Target, a thioesterase from Minwuia: MNRPEGLPDLTDRAGYPHWMTDRIRFSDTDMANHVNNVAYAAYAETGRLDLMRRHIHPLCGPGERFIAASVTVNFLRETHYPGEVEIGTRIARIGRTSMTVGQGIFKDGVCVATATGTVVFLDANGPIPLNDTILAEARKWTGG

Starting binder, a nanobody (VHH): EVQLVESGGGLVQAGGSLRLSCVASGIVDSLDWMAWYRQPPGNERDWVATIIDDITVYADSVKGRFTVSRDNAKNTLYLQMNSLEPEDTATYYCWDHDREIWGQGTLVTVSS

The site comprised two target loops, one bearing Arg96 and Thr97 and the other running from Asn125 to Pro129, beside a strand surface that included Ile67, Thr118 and Val120. Numbering is sequential along each chain and follows no antibody scheme. All structures and effects on binding were computed, and none was measured.

In the starting model, the binder's Trp33 (CDR1) lay across both target loops, and Thr50, Ile52, Ile55 and Val57 (CDR2) covered Pro127 and its surroundings. From the framework, Trp47 rested against the Pro127 loop and Tyr37 hydrogen-bonded to the backbone of target Asn125, while Asp98 (CDR3) formed a salt bridge with target Arg96. Each mutant was built on, and compared with, the best design so far, termed the reference.

Trp33His + Ile52Tyr registered a fall in predicted affinity. In the reference, Trp33 had touched target Arg96, Thr97, Pro127, Ile128 and Pro129, and Ile52 had touched Thr97 and Pro127. Histidine offers a smaller, more polar ring than tryptophan, while tyrosine needs more room than isoleucine. The mutant could not be placed reliably on the target, and the effects of the two changes could not be separated.

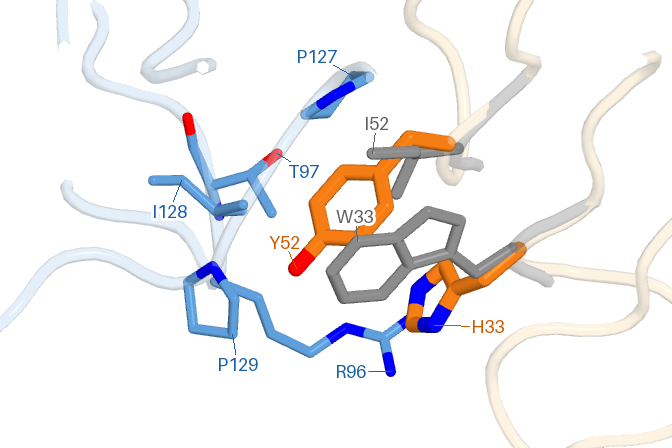
Trp33His + Ile52Tyr laid onto the reference pose near target Arg96, Thr97 and Pro127 to Pro129, with old side chains in gray, new ones in orange and target residues in blue. Only one of the repeated predictions is pictured each time, with dashes for its possible hydrogen bonds; the discussion ignores those that don't recur across predictions.

When introduced into the binder, Asp32Ala + Thr50Val was predicted to impair binding severely. Asp32, in CDR1, had only grazed target Arg96, whereas Thr50 had rested on Pro127. Valine keeps the shape of threonine but lacks its hydroxyl, so it might have seemed a suitable partner for a proline ring. No dependable pose emerged, however, and either change could have been responsible.

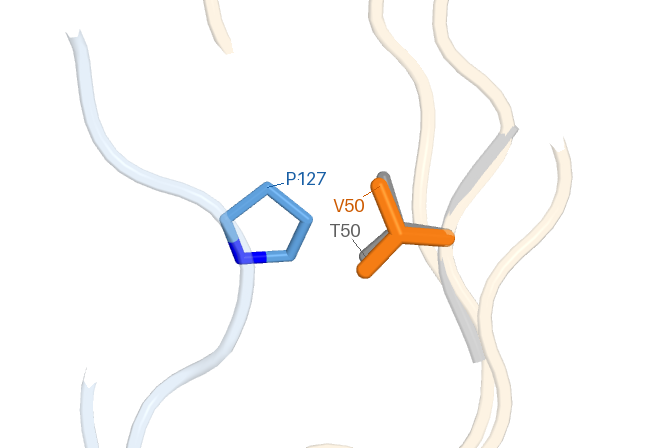
Thr50Val laid onto the reference pose beside target Pro127.

The affinity of the Thr50Trp mutant probably sank far below that of the reference, according to the prediction. A small side chain in contact with target Pro127 had been replaced by the largest available, and the model no longer settled on a binding mode. The indole may have been too bulky for a spot where the binder already lay close to the loop.

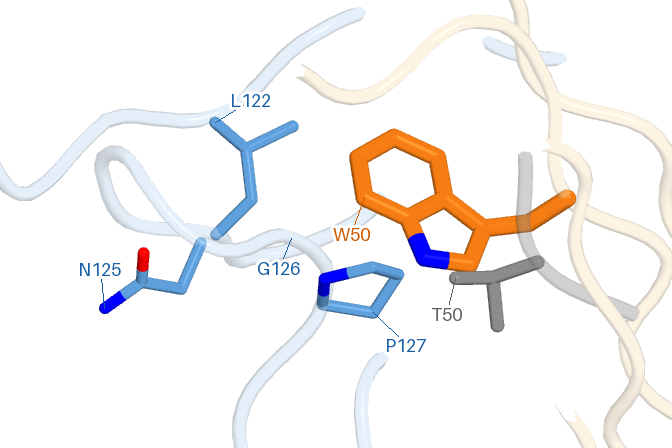
Thr50Trp with target Leu122, Asn125, Gly126 and Pro127.

Relative to the reference, Val57Leu made the nanobody a much poorer predicted binder. Val57 had sat against the nonpolar side chains of target Ile67, Val120 and Pro127. Leucine is also hydrophobic, but is longer and branches farther from the backbone. Its failure to yield a credible complex suggested that shape mattered here as well as hydrophobicity.

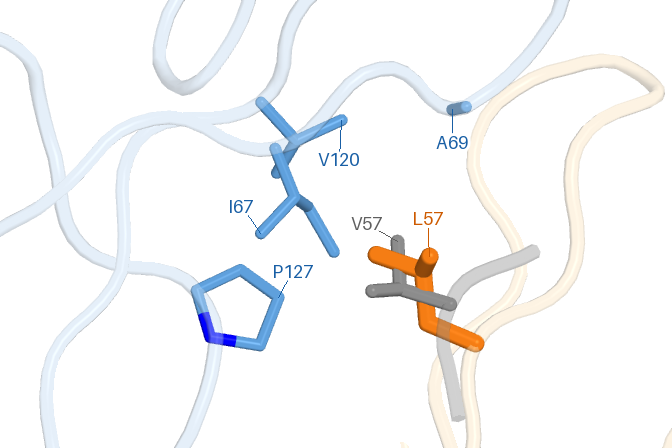
Val57Leu with target Ile67, Ala69, Val120 and Pro127.

For Val57Gly + Asp98Glu, the computed affinity was sharply down. Glycine removed the side chain that had met target Ile67, Val120 and Pro127, and glutamate lengthened the acid that had paired with target Arg96. The pose was left uncertain. Lost packing at binder position 57 was a plausible cause, although neither change was examined alone.

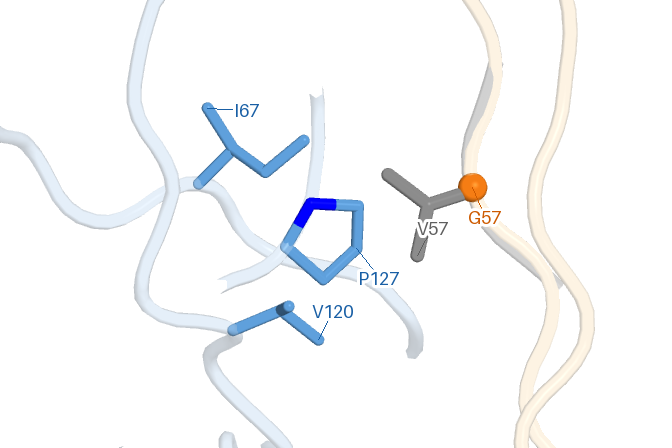
Val57Gly laid onto the reference pose near target Ile67, Val120 and Pro127.

Introducing Asp32Arg had essentially no effect on predicted binding. The aspartate's marginal contact with target Arg96 gave way to an arginine with no persistent partner, and the binder adopted a different pose. The similar outcome therefore did not show that the original interface had tolerated the charge reversal. The reference was retained.

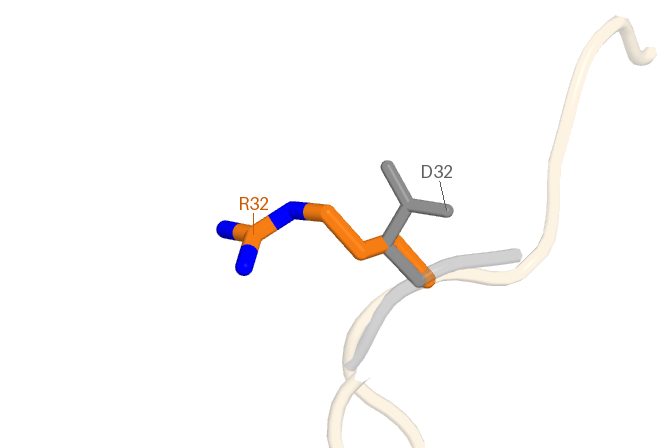
Asp32Arg, with the old binder laid onto the new pose and no target residue near enough to be drawn.

The modelled affinity of Asp32Tyr + Val57Ile fell well below that of the reference. An aromatic ring replaced the acid at the edge of target Arg96, and one carbon was added to the side chain facing Ile67, Val120 and Pro127. No reliable pose was obtained. The result was consistent with a narrow tolerance at binder position 57, but the tyrosine could equally have contributed.

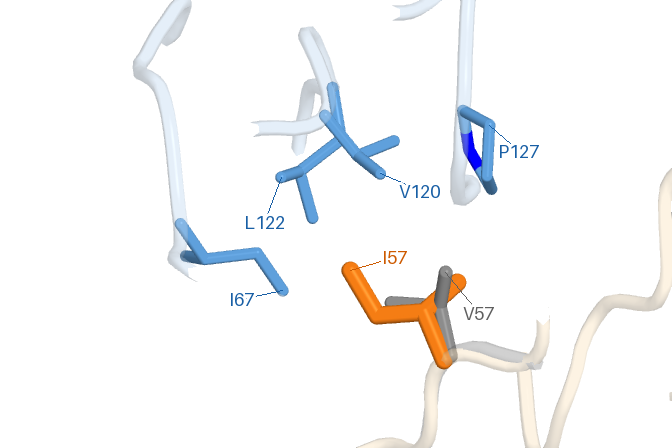
Val57Ile laid onto the reference pose near target Ile67, Val120, Leu122 and Pro127.

Compared with the reference, Asp53Asn gave a better predicted binder. This CDR2 change removed a negative charge with little alteration in size. Neither residue made a lasting contact with the target, and the only difference noted elsewhere was that binder Trp47 no longer touched target Leu122. The contacts thus did not explain the gain. This mutant became the reference.

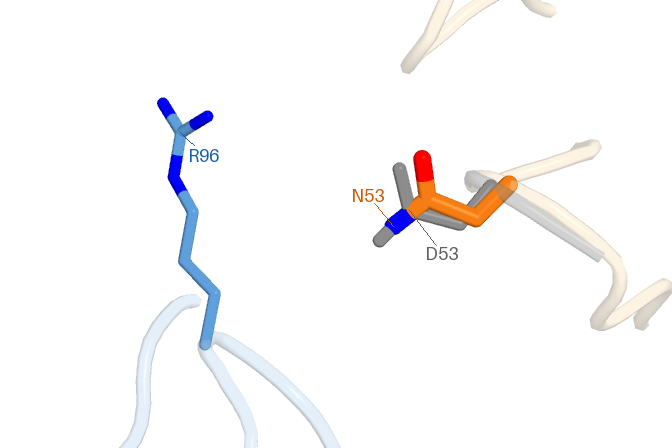
Asp53Asn with target Arg96.

Trp33Glu + Ile52Tyr registered a rise in predicted affinity. Where Trp33 had lain across both target loops, Glu33 concentrated on one, packing against Arg96 and Thr97 and hydrogen-bonding to their backbone, with further hydrogen bonds to Thr97 and Ser98. A carboxylate is well suited to a loop that presents backbone amides and hydroxyls together. Tyr52 exchanged the isoleucine's packing on target Thr97 and Pro127 for a hydrogen bond to Thr97 and packing on Ser98 and Val120.

The pose shifted as well. Binder Ile55 reached target Ala69 and Ser70, and binder His97 met target Thr97, while Tyr37 and Trp47 lost their contacts with target Asn125 and Val57 drew away from Ile67. The same tyrosine had fared poorly alongside His33, before Asn53 was present, so its value appeared to depend on its neighbours. Both changes were carried into the new reference.

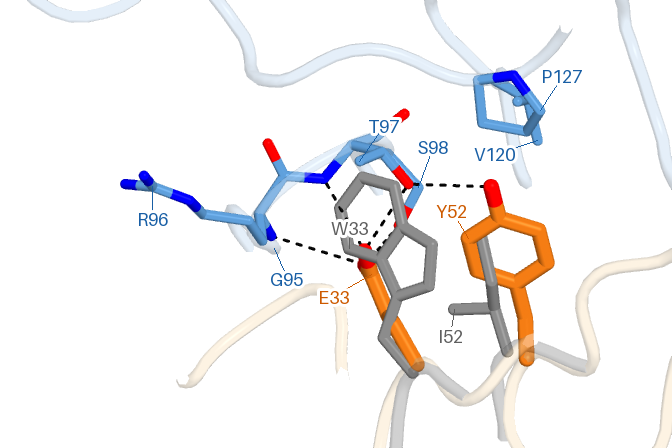
Trp33Glu + Ile52Tyr, with the old binder laid onto the new pose, near target Gly95 to Ser98, Val120 and Pro127.

When introduced into this binder, Tyr52Phe was predicted to weaken binding greatly. Phenylalanine kept the ring that had lain on target Ser98 and Val120 but lacked the hydroxyl available to bond with Thr97, and the complex could no longer be modelled with confidence. Since only one oxygen atom had been removed, that hydrogen bond was probably important to the pose.

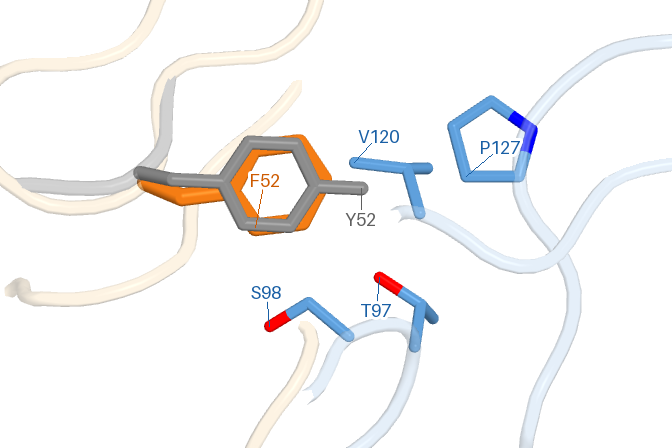
Tyr52Phe laid onto the reference pose near target Thr97, Ser98, Val120 and Pro127.

The Asp98Trp mutant's predicted affinity rose above that of the reference. By this stage the binder's Asp98, originally part of a salt bridge, only brushed target Arg96. Tryptophan packed against Arg96 and extended to target Gly95 and Asn2. A broad, flat ring can lie along an arginine side chain and the exposed backbone of a glycine, and this added surface probably accounted for the gain. The change was kept in the reference.

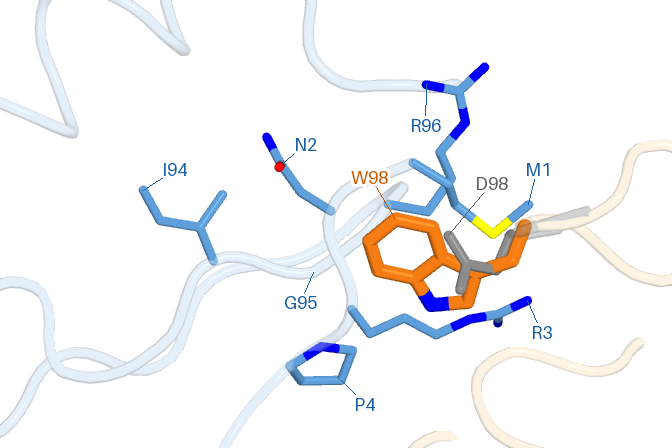
Asp98Trp with target Met1 to Pro4 and Ile94 to Arg96.

Relative to that reference, Asp32Asn made the nanobody a far weaker binder in the prediction. Asp32 had no stable contact with the target, yet its replacement by an amide left no trustworthy pose. The contacts offered no explanation, and a simple need for negative charge was hard to reconcile with the earlier neutral result for arginine.

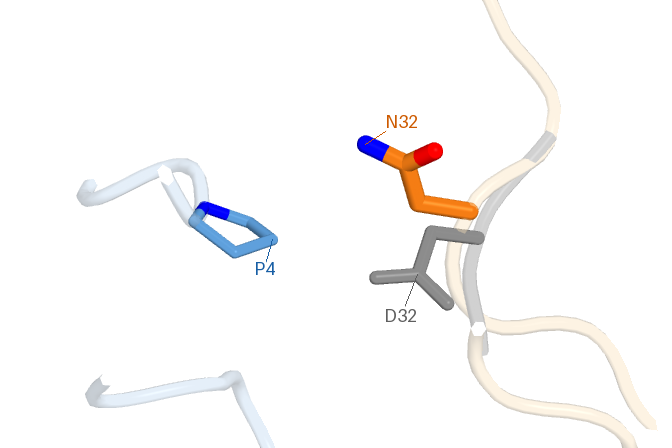
Asp32Asn laid onto the reference pose near target Pro4.

For Tyr52Asn, the computed affinity dropped steeply. Asparagine formed a hydrogen bond to target Ser98 but lost the tyrosine's bond to Thr97 and its packing on Ser98 and Val120. Binder Glu33 also lost its own bond to Ser98, and a new contact between binder Thr50 and target Pro127 evidently did not compensate. Taken with the phenylalanine result, this implied that neither a ring nor a short polar group sufficed alone.

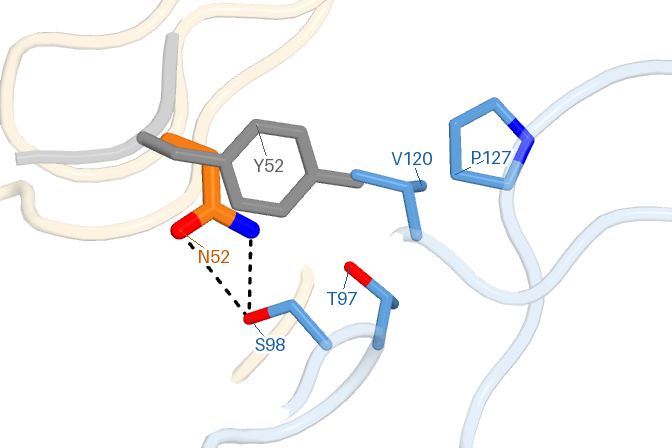
Tyr52Asn with target Thr97, Ser98, Val120 and Pro127.

Introducing Asp29Ser + Glu33Phe was predicted to impair binding heavily. Binder position 29, in CDR1, had no regular contact before or after. Phenylalanine could not reproduce the hydrogen bonds of Glu33 to target Arg96, Thr97 and Ser98, and instead lay against target Pro58 in a different pose. Loss of that polar anchor was the likelier cause, although the serine's effect was not isolated.

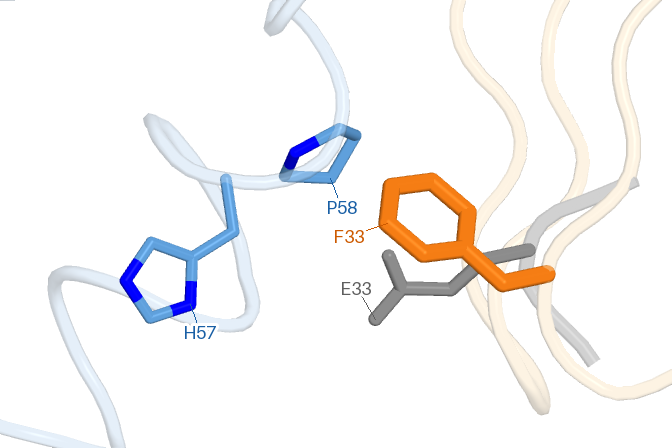
Glu33Phe, with the old binder laid onto the new pose, near target His57 and Pro58.

The modelled affinity of Glu33Asp + Val57Ile sank far below that of the reference. Aspartate preserved the charge but was one methylene shorter, perhaps too short to bridge target Arg96, Thr97 and Ser98. Val57 now only skimmed target Ile67, Ala69 and Val120, but isoleucine there had already featured in another poor mutant. With no well-defined pose, the loss could not be assigned to either change.

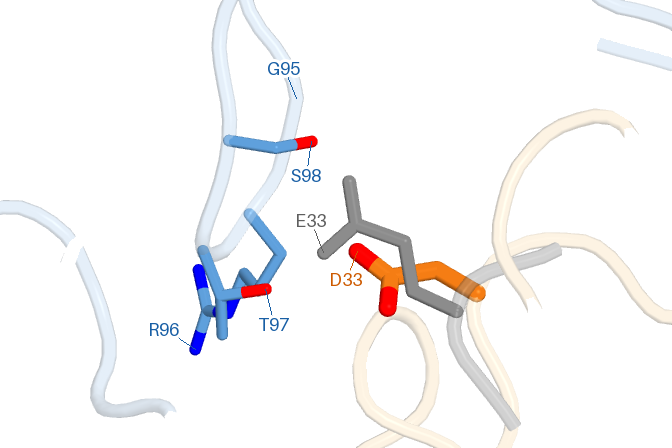
Glu33Asp with target Gly95, Arg96, Thr97 and Ser98.

The best design overall carried Trp33Glu + Ile52Tyr + Asp53Asn + Asp98Trp. It was predicted to bind far better than the starting nanobody, and its interface was modelled with confidence.

Final binder: EVQLVESGGGLVQAGGSLRLSCVASGIVDSLDEMAWYRQPPGNERDWVATIYNDITVYADSVKGRFTVSRDNAKNTLYLQMNSLEPEDTATYYCWDHWREIWGQGTLVTVSS

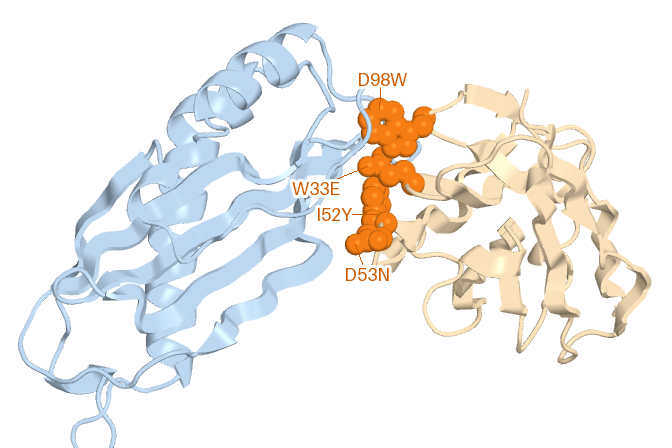
The final complex, with the target in pale blue, the binder in pale orange and the side chains that differ from the start as orange spheres.

Taken together, the predictions favored a binder centred on the target's Gly95 to Ser98 segment. They favored glutamate at binder position 33, to accept hydrogen bonds from the loop; tyrosine at 52, to bond with Thr97 while covering Ser98 and Val120; and tryptophan at 98, to lie against Asn2, Gly95 and Arg96. Unchanged binder residues completed the interface: Glu100 formed a salt bridge with target Arg96, His97 packed on Thr97 and Pro127, Trp47 on Gly126 and Pro127, and Ile55 on Ala69, Ser70 and Thr118. Asparagine was preferred to aspartate at binder position 53, for reasons that remained unclear.

The predictions argued against removing the hydroxyl or ring of the binder's Tyr52, placing a bulky residue at 50, or exchanging Val57 for leucine. Less directly, since those changes came in pairs, they also disfavored shortening or replacing Glu33 and using glycine or isoleucine at 57. Binder Asp32 was best left alone despite its lack of a steady contact, as no mutant that altered it improved predicted binding.